Substitutions in a nanobody against a RadC-like JAB domain protein

The target is a RadC-like JAB domain-containing protein from unclassified Candidatus Epulonipiscium.

Target sequence: MEKKIVMALNSADKKIFFEPQFDDMPSGLKEELKAGIIKLTDQVKGIIVVSFNENGNLIIEHQDAFPDEINVDYVINEFLNSKTQLLKSLKIWYLIYKTKEGKLAREALLKPNRPVR

Starting nanobody, numbered sequentially along the chain: QVQLVESGGGSVQAGGSLRLSCAASGSISDFDSVGWYRQAPGKQRELVAAIFNRIPPLYADFVKGRFTISRDNAKNTVYLQMNSLKPEDTAVYYCKAEISATWDSDEKISYWGQGTQVTVSS

Backbone model:
């Protein structure tokens, strides 16, 4: 149940914190993700936190959203659904390389004494 | 609805090469992954190699650089180039293509081919 933060962004100054443990993300995927989250700040104000959940799904949370803004959950869900191929690739990458379960769940790939990468 | 047809199997002597093909009736770029699996008599089916979108392909440890997975999107075909074949590579080789409907689902639709026999004699 533990989420792993990938990046955080304050919509006010658009400065990104990107978690160093994920710097090995394929560069095309990483740049598309960053660009998408920056664009999301056009509609979502406050602090945006992007994480992988335990299943490898990307989740976006917002903090300090103003009460008179549009339905932020709807906007976030529409954004995520518009990025289906990016999110699928990130999920596969995360599960293979960033979780212990990914190594164990792929029995043919987790041969004794030598993980496949 | 999607059909996968493997070809290119056969008999070779140890040290030889074969190239397997997996032709899809639909666009292979629509799948999340396409992989080659093998099953020898009395053994469980095991992953050999898998190819994905925008991340590096994955190989089983026993491949040790001898096999290469690739794809040709224009021909809707995934290949497995097998070099330096050994008798223990003898198995039926299956192609699997996999897709999930949404990015957040753990449910996947898998399509399997019927398999192609590879036999490596000493």
């Amino acid at each position: 149940m533990e989420k792993k933060i990938v990046m955080a962004l304050n919509s006010a100054d658009k400065k990104i914190f990107f978690e160093p443990q994920f710097d090995d993300m394929p560069s095309g995927l990483k740049e598309e993700l960053k660009a998408g989250i920056i664009k999301l700040t056009d509609q979502v104000k406050g602090i945006i936190v992007v994480s992988f959940n335990e299943n490898g799904n990307l989740i976006i949370e917002h903090q300090d959203a103003f009460p008179d803004e549009i339905n932020v959950d709807y906007v976030i869900n529409e954004f995520l659904n518009s990025k289906t191929q990016l999110l699928k690739s990130l999920k596969i990458w995360y599960l293979i390389y960033k979780t212990k379960e990914g190594k164990l769940a792929r029995e043919a790939l987790l041969k004794p004494n030598r993980p496949v990468r | 609805q999607v059909q996968l047809v493997e070809s290119g199997g056969g008999s070779v002597q140890a040290g030889g090469s074969l190239r397997l093909s997996c032709a899809a009736s639909g666009s292979i770029s629509d799948f999340d992954s396409v992989g080659w699996y093998r099953q020898a008599p009395g053994k469980q089916r095991e992953l050999v190699a898998a190819i994905f979108n925008r991340i590096p392909p994955l190989y089983a440890d026993f491949v040790k650089g001898r096999f290469t997975i690739s794809r040709d999107n224009a021909k809707n075909t995934v290949y497995l180039q097998m070099n330096s074949l050994k008798p223990e590579d003898t198995a039926v080789y299956y192609c699997k293509a996999e897709i999930s409907a949404t990015w957040d689902s753990d449910e996947k639709i898998s399509y399997w081919g019927q398999g192609t026999q590879v036999t490596v004699s000493s």

Every structure and outcome here reflects a computed view of the interface, not a laboratory measurement.

Round 1. Problem: The starting design is the first reference. Its D32 in CDR1 forms a salt bridge with target K88, and its F52 in CDR2 rests on target I92 and I96. How would D to W at position 32, with F to E at position 52, change the interaction? Solution: It is predicted to weaken greatly, leaving no reliable binding pose. Losing a charge pair and putting a carboxylate against hydrophobic side chains could each be responsible.

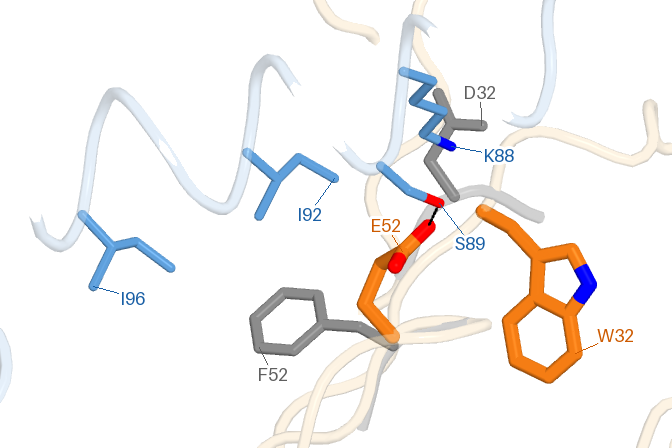
Positions 52 (F to E) and 32 (D to W) near target K88, I92 and I96, with old side chains gray, new ones orange and target residues blue. Throughout, dashed lines are the polar contacts of just the one model drawn; only those that persist from model to model count as bonds in the text.

Round 2. Problem: Binder L58 in CDR2 touches target L109, and D106 in CDR3 pairs with target K91. Would I regret ordering L to D at position 58 with D to W at position 106? Solution: Probably; predicted binding gets far worse. The nanobody cannot be placed confidently, perhaps because it gives up both a hydrophobic contact and a salt bridge.

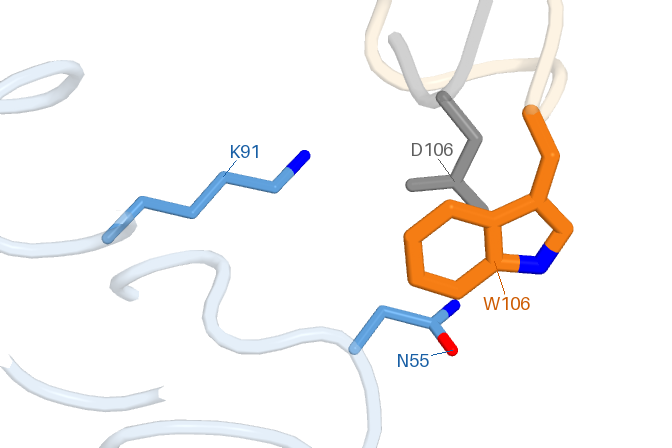
D to W at position 106, overlaid on the earlier pose near target N55 and K91.

Round 3. Problem: Binder D32 pairs with target K88, while I55 in CDR2 lies against target I92 and W93. Would D to N at position 32 with I to Y at position 55 improve on the reference? Solution: No, it is a large predicted setback. No dependable pose emerges; the amide lacks aspartate's charge, and tyrosine may fit poorly where isoleucine sits.

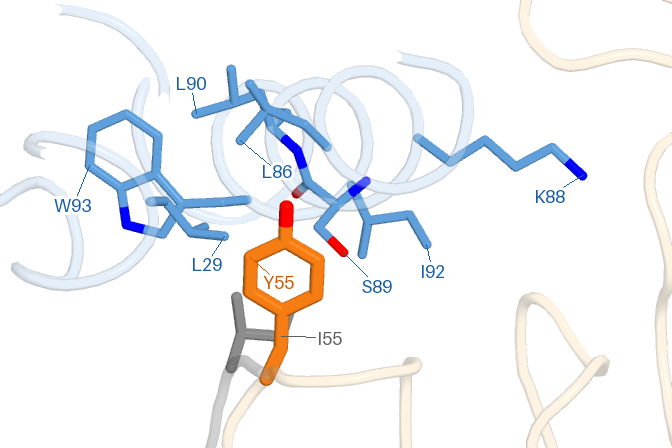
I to Y at position 55, overlaid on the earlier pose near target S89, I92 and W93.

Round 4. Problem: Binder W103 in CDR3 contacts target N57, L80, T84 and L87 and hydrogen-bonds to N81, while binder D106 pairs with target K91. What would W to F at position 103 and D to Y at position 106 do to binding? Solution: They are expected to weaken it severely. The pose becomes uncertain, plausibly because phenylalanine lacks the indole's size and hydrogen-bond donor, and tyrosine carries no charge.

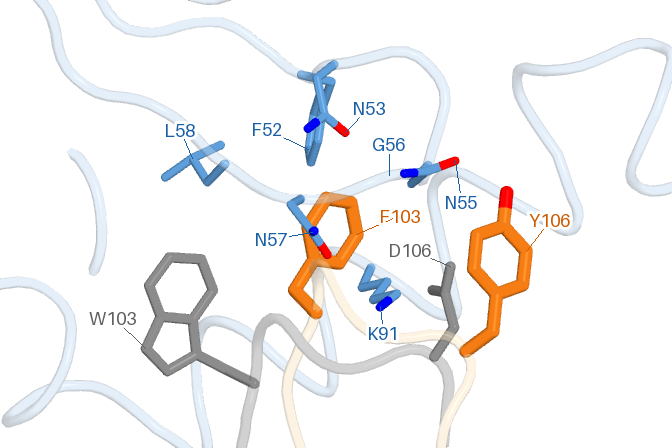
Positions 103 (W to F) and 106 (D to Y), overlaid on the earlier pose near target N55, N57 and K91.

Round 5. Problem: Binder D32 pairs with target K88, and R54 in CDR2 touches target L29 and pairs with E32. Is D to H at position 32, with R to W at position 54, an order I'd regret? Solution: Probably; modelled binding gets worse. The nanobody docks differently, with H32 on target K15 and W54 against target A8 to N10 and K15 to F17. Removing two salt bridges likely makes the original site less attractive.

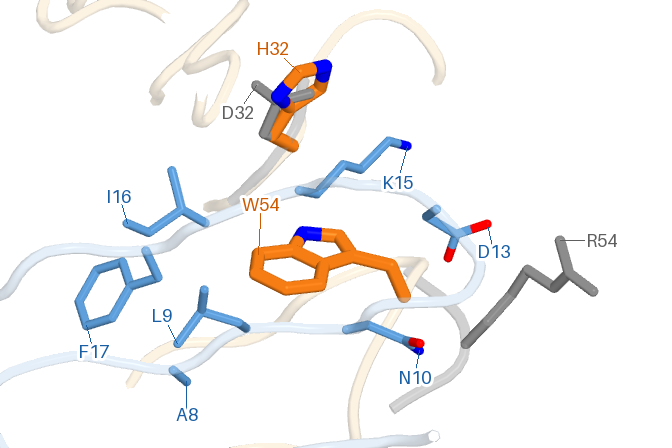
Positions 54 (R to W) and 32 (D to H) near target N10, K15 and F17, with the old binder overlaid on the new pose.

Round 6. Problem: Target K88 pairs with binder D32 and is only grazed by I99 in CDR3. Would D to I at position 32 with I to V at position 99 give us a better hit? Solution: No, the prediction is a major setback. No convincing pose remains, and the lost charge seems a likelier cause than the trimming of a marginal contact.

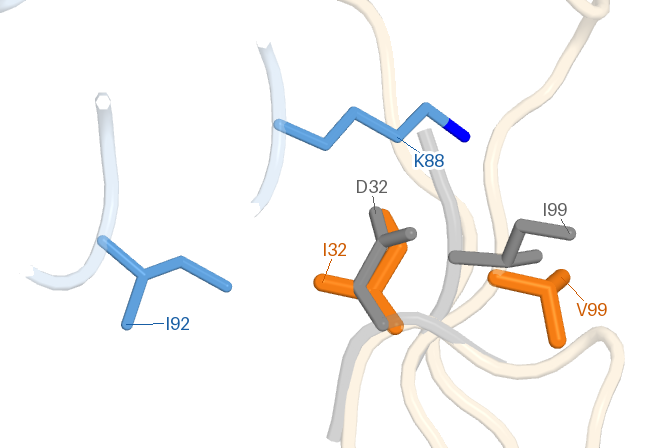
Positions 32 (D to I) and 99 (I to V), overlaid on the earlier pose near target K88 and I92.

Round 7. Problem: In CDR2, N53 makes a backbone hydrogen bond with target S89, and Y59 has no lasting contact. How would N to R at position 53 and Y to R at position 59 affect the interaction? Solution: They would weaken it sharply, by prediction. The placement is unreliable; a long arginine at 53 may disturb the loop's close approach to the target helix.

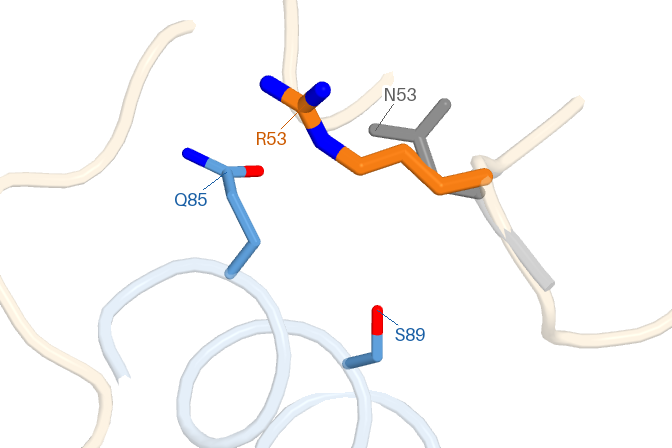
N to R at position 53, overlaid on the earlier pose near target Q85 and S89.

Round 8. Problem: Binder D32 pairs with target K88, and binder L58 touches target L109. Would I regret D to E at position 32 with L to K at position 58? Solution: Probably; computed binding is far worse, with no settled pose. Glutamate keeps the charge, so its extra length, or lysine's charge at a hydrophobic contact, may be the trouble.

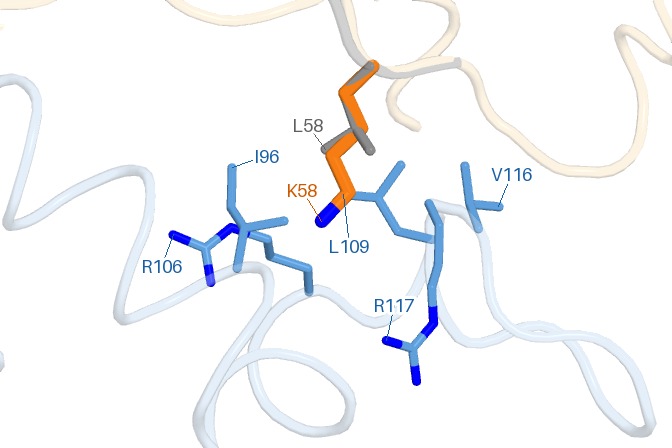
L to K at position 58, overlaid on the earlier pose near target I96, R106 and L109.

Round 9. Problem: Binder D106 forms a salt bridge with target K91. Would D to S at position 106 alone improve on the reference? Solution: No, it is a large predicted setback. This single substitution leaves the pose in doubt, suggesting that a short, neutral hydroxyl cannot replace the carboxylate's polar interactions.

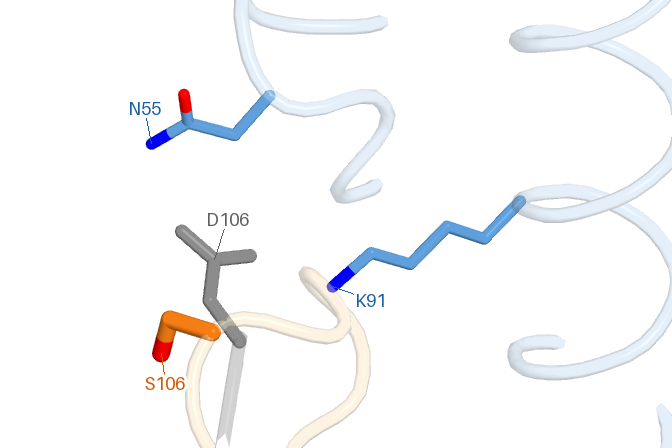
D to S at position 106, overlaid on the earlier pose near target N55 and K91.

Round 10. Problem: Binder I55 lies against target I92 and W93, while binder Y59 has no regular partner. How would I to Q at position 55 and Y to L at position 59 change binding? Solution: They are predicted to weaken it greatly. No trustworthy pose appears, possibly because a polar amide suits that hydrophobic patch poorly.

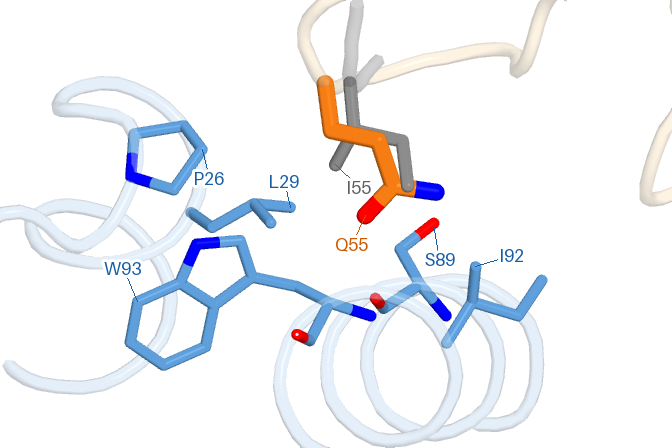
I to Q at position 55 near target P26, I92 and W93.

Round 11. Problem: E98 in CDR3 has no consistent contact with the target. Would I regret ordering E to D at position 98? Solution: Not really; predicted binding is about the same, and the reference stays. The pose shifts, but D98 also finds no partner, which may explain why shortening the acid matters little.

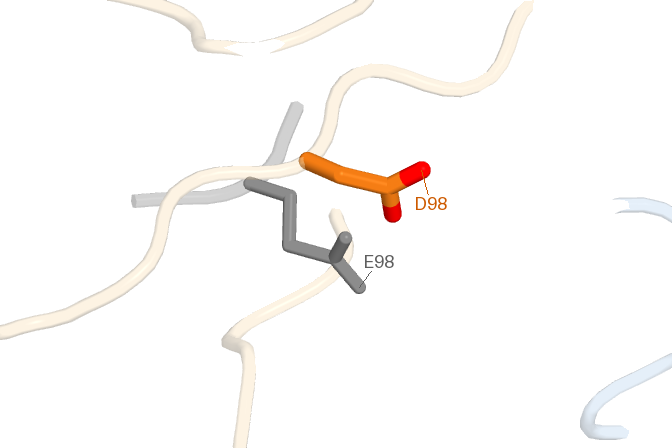
E to D at position 98, with no target residue close enough to draw.

Round 12. Problem: Binder R54 meets target L29 and E32, and binder I55 meets target I92 and W93. Would R to K at position 54 with I to V at position 55 improve our hit? Solution: No, modelled binding suffers badly. Charge and hydrophobicity are preserved, yet no firm pose survives, so reach or shape probably matters at one or both positions.

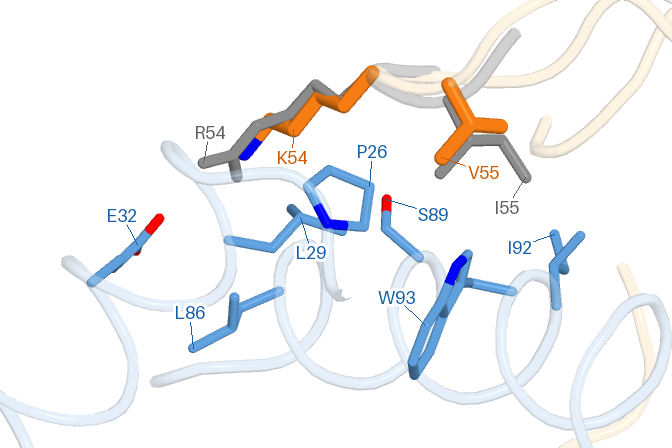
Positions 55 (I to V) and 54 (R to K), overlaid on the earlier pose near target L29, E32, I92 and W93.

Round 13. Problem: Binder I99 grazes target K88, with which binder S100 makes a backbone hydrogen bond. How would I to K at position 99 and S to Y at position 100 change the interaction? Solution: They are predicted to strengthen it, and this variant becomes the reference. Y100 keeps the hydrogen bond and lies against target K91 and I92, while K99 has no stable contact. Binder D32 gains contact with target I92, and binder I55 with target S89. The ring's added packing is a plausible cause, though neither substitution is tested alone.

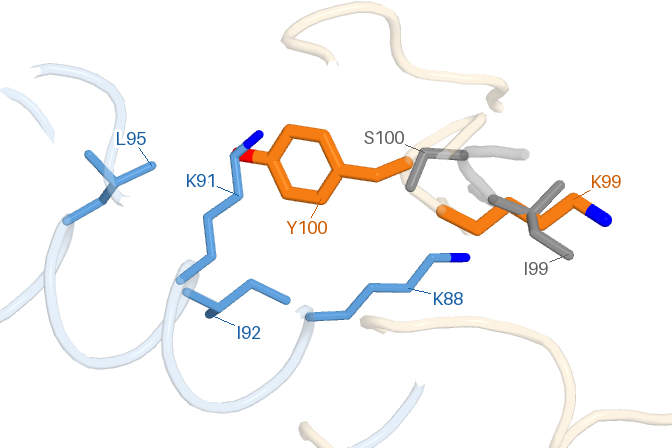
Positions 100 (S to Y) and 99 (I to K) near target K88, K91, I92 and L95.

Round 14. Problem: Binder I55 now touches target S89, I92 and W93, and binder Y100 engages target K88, K91 and I92. Would I regret I to L at position 55 with Y to D at position 100? Solution: Probably; predicted binding gets far worse. In a shifted pose, L55 touches target P26, I92 and W93, but D100 holds nothing. CDR3 also loses its links from W103, D104 and D106 to target N81, N57 and K91, respectively, suggesting that the ring helps seat the whole loop.

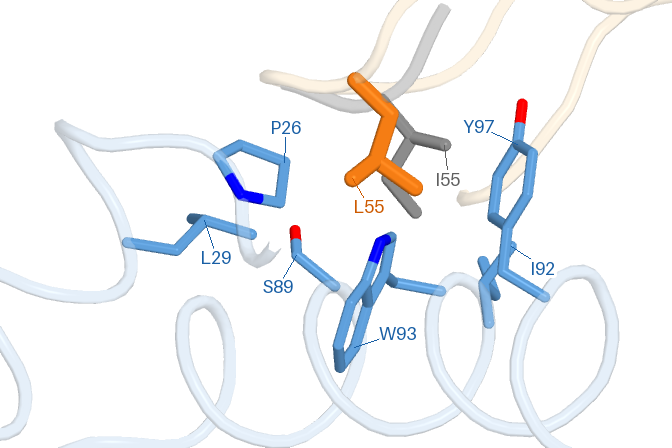
I to L at position 55 near target P26, S89, I92 and W93.

Round 15. Problem: Binder N53 has a backbone hydrogen bond with target S89, and binder D106 touches target N55 and pairs with K91. Would N to T at position 53 with D to N at position 106 improve on the reference? Solution: No, it is a predicted setback. In a different pose, T53 makes a backbone hydrogen bond with target E101, and N106 only brushes target K103. One or both of the original residues probably help fix the orientation.

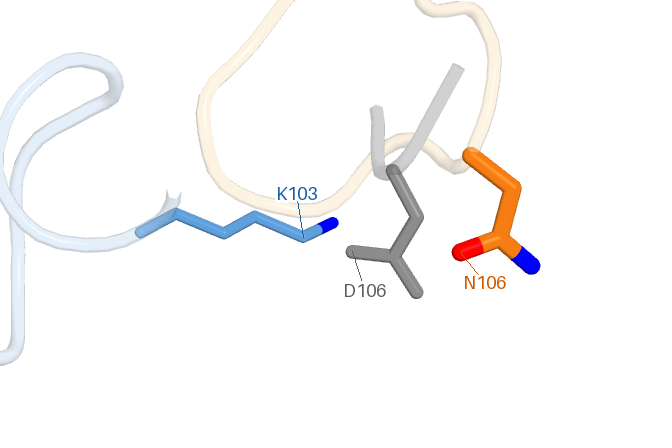
D to N at position 106 near target K103, with the old binder overlaid on the new pose.

Round 16. Problem: In CDR3, D104 makes a backbone hydrogen bond with target N57, and K108 has no persistent contact. What would D to N at position 104 and K to P at position 108 do to binding? Solution: They are expected to strengthen it, and both join the reference. N104 keeps the bond, and P108 has no steady partner. Binder W103 gains a backbone hydrogen bond with target K91 but leaves T84, while binder D106 trades its salt bridge for a hydrogen bond to target N57. These contacts do not clearly explain the gain; proline may stiffen the loop.

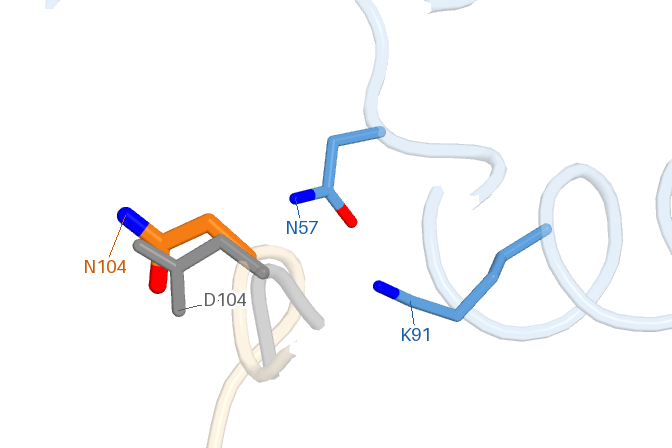
D to N at position 104 near target N57 and K91.

Round 17. Problem: Binder E98 still has no regular target partner. Is E to V at position 98 something I'd regret ordering? Solution: No, predicted binding improves, and the substitution is kept. V98 rests on target L109. Framework Y37 now touches target L110 and hydrogen-bonds to its backbone, and binder P56 gains a backbone hydrogen bond with target Y97. A small hydrophobic side chain likely suits this leucine surface better than either acid.

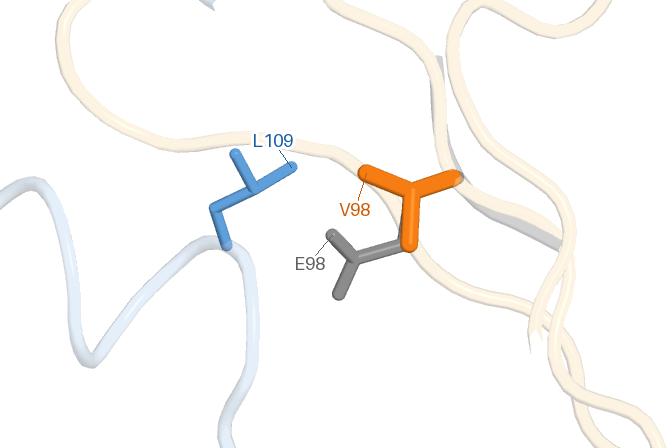
E to V at position 98 near target L109, with the old binder overlaid on the new pose.

The best design carries V98, K99, Y100, N104 and P108. It has a confidently modelled interface and is predicted to bind far better than the start.

Final sequence: QVQLVESGGGSVQAGGSLRLSCAASGSISDFDSVGWYRQAPGKQRELVAAIFNRIPPLYADFVKGRFTISRDNAKNTVYLQMNSLKPEDTAVYYCKAVKYATWNSDEPISYWGQGTQVTVSS

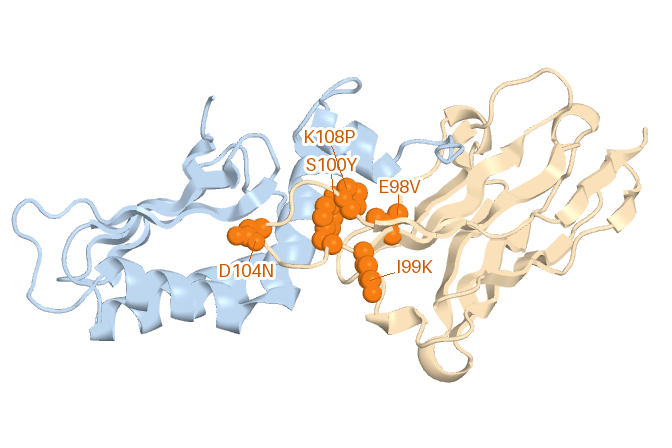
The final complex, with the target pale blue, the binder pale orange and side chains that differ from the start as orange spheres.

The predictions favor hydrophobic cover for the target's helices: binder F52, I55 and Y100 around target I92, binder W103 on target L80 and L87, and binder L58 and V98 on target L110 and L109. Around that core they favor aspartate at 32 for target K88, arginine at 54 for target E32, asparagine at 53 beside target S89, and aspartate at 106 for target N55 and N57. They also favor N104 and P108 as a pair. Only positions 98 and 106 are tested singly, so the other preferences are less certain.

The predictions argue against removing those surrounding charges, putting polar or charged groups on the hydrophobic contacts, and assuming that conservative substitutions in CDR2 are harmless.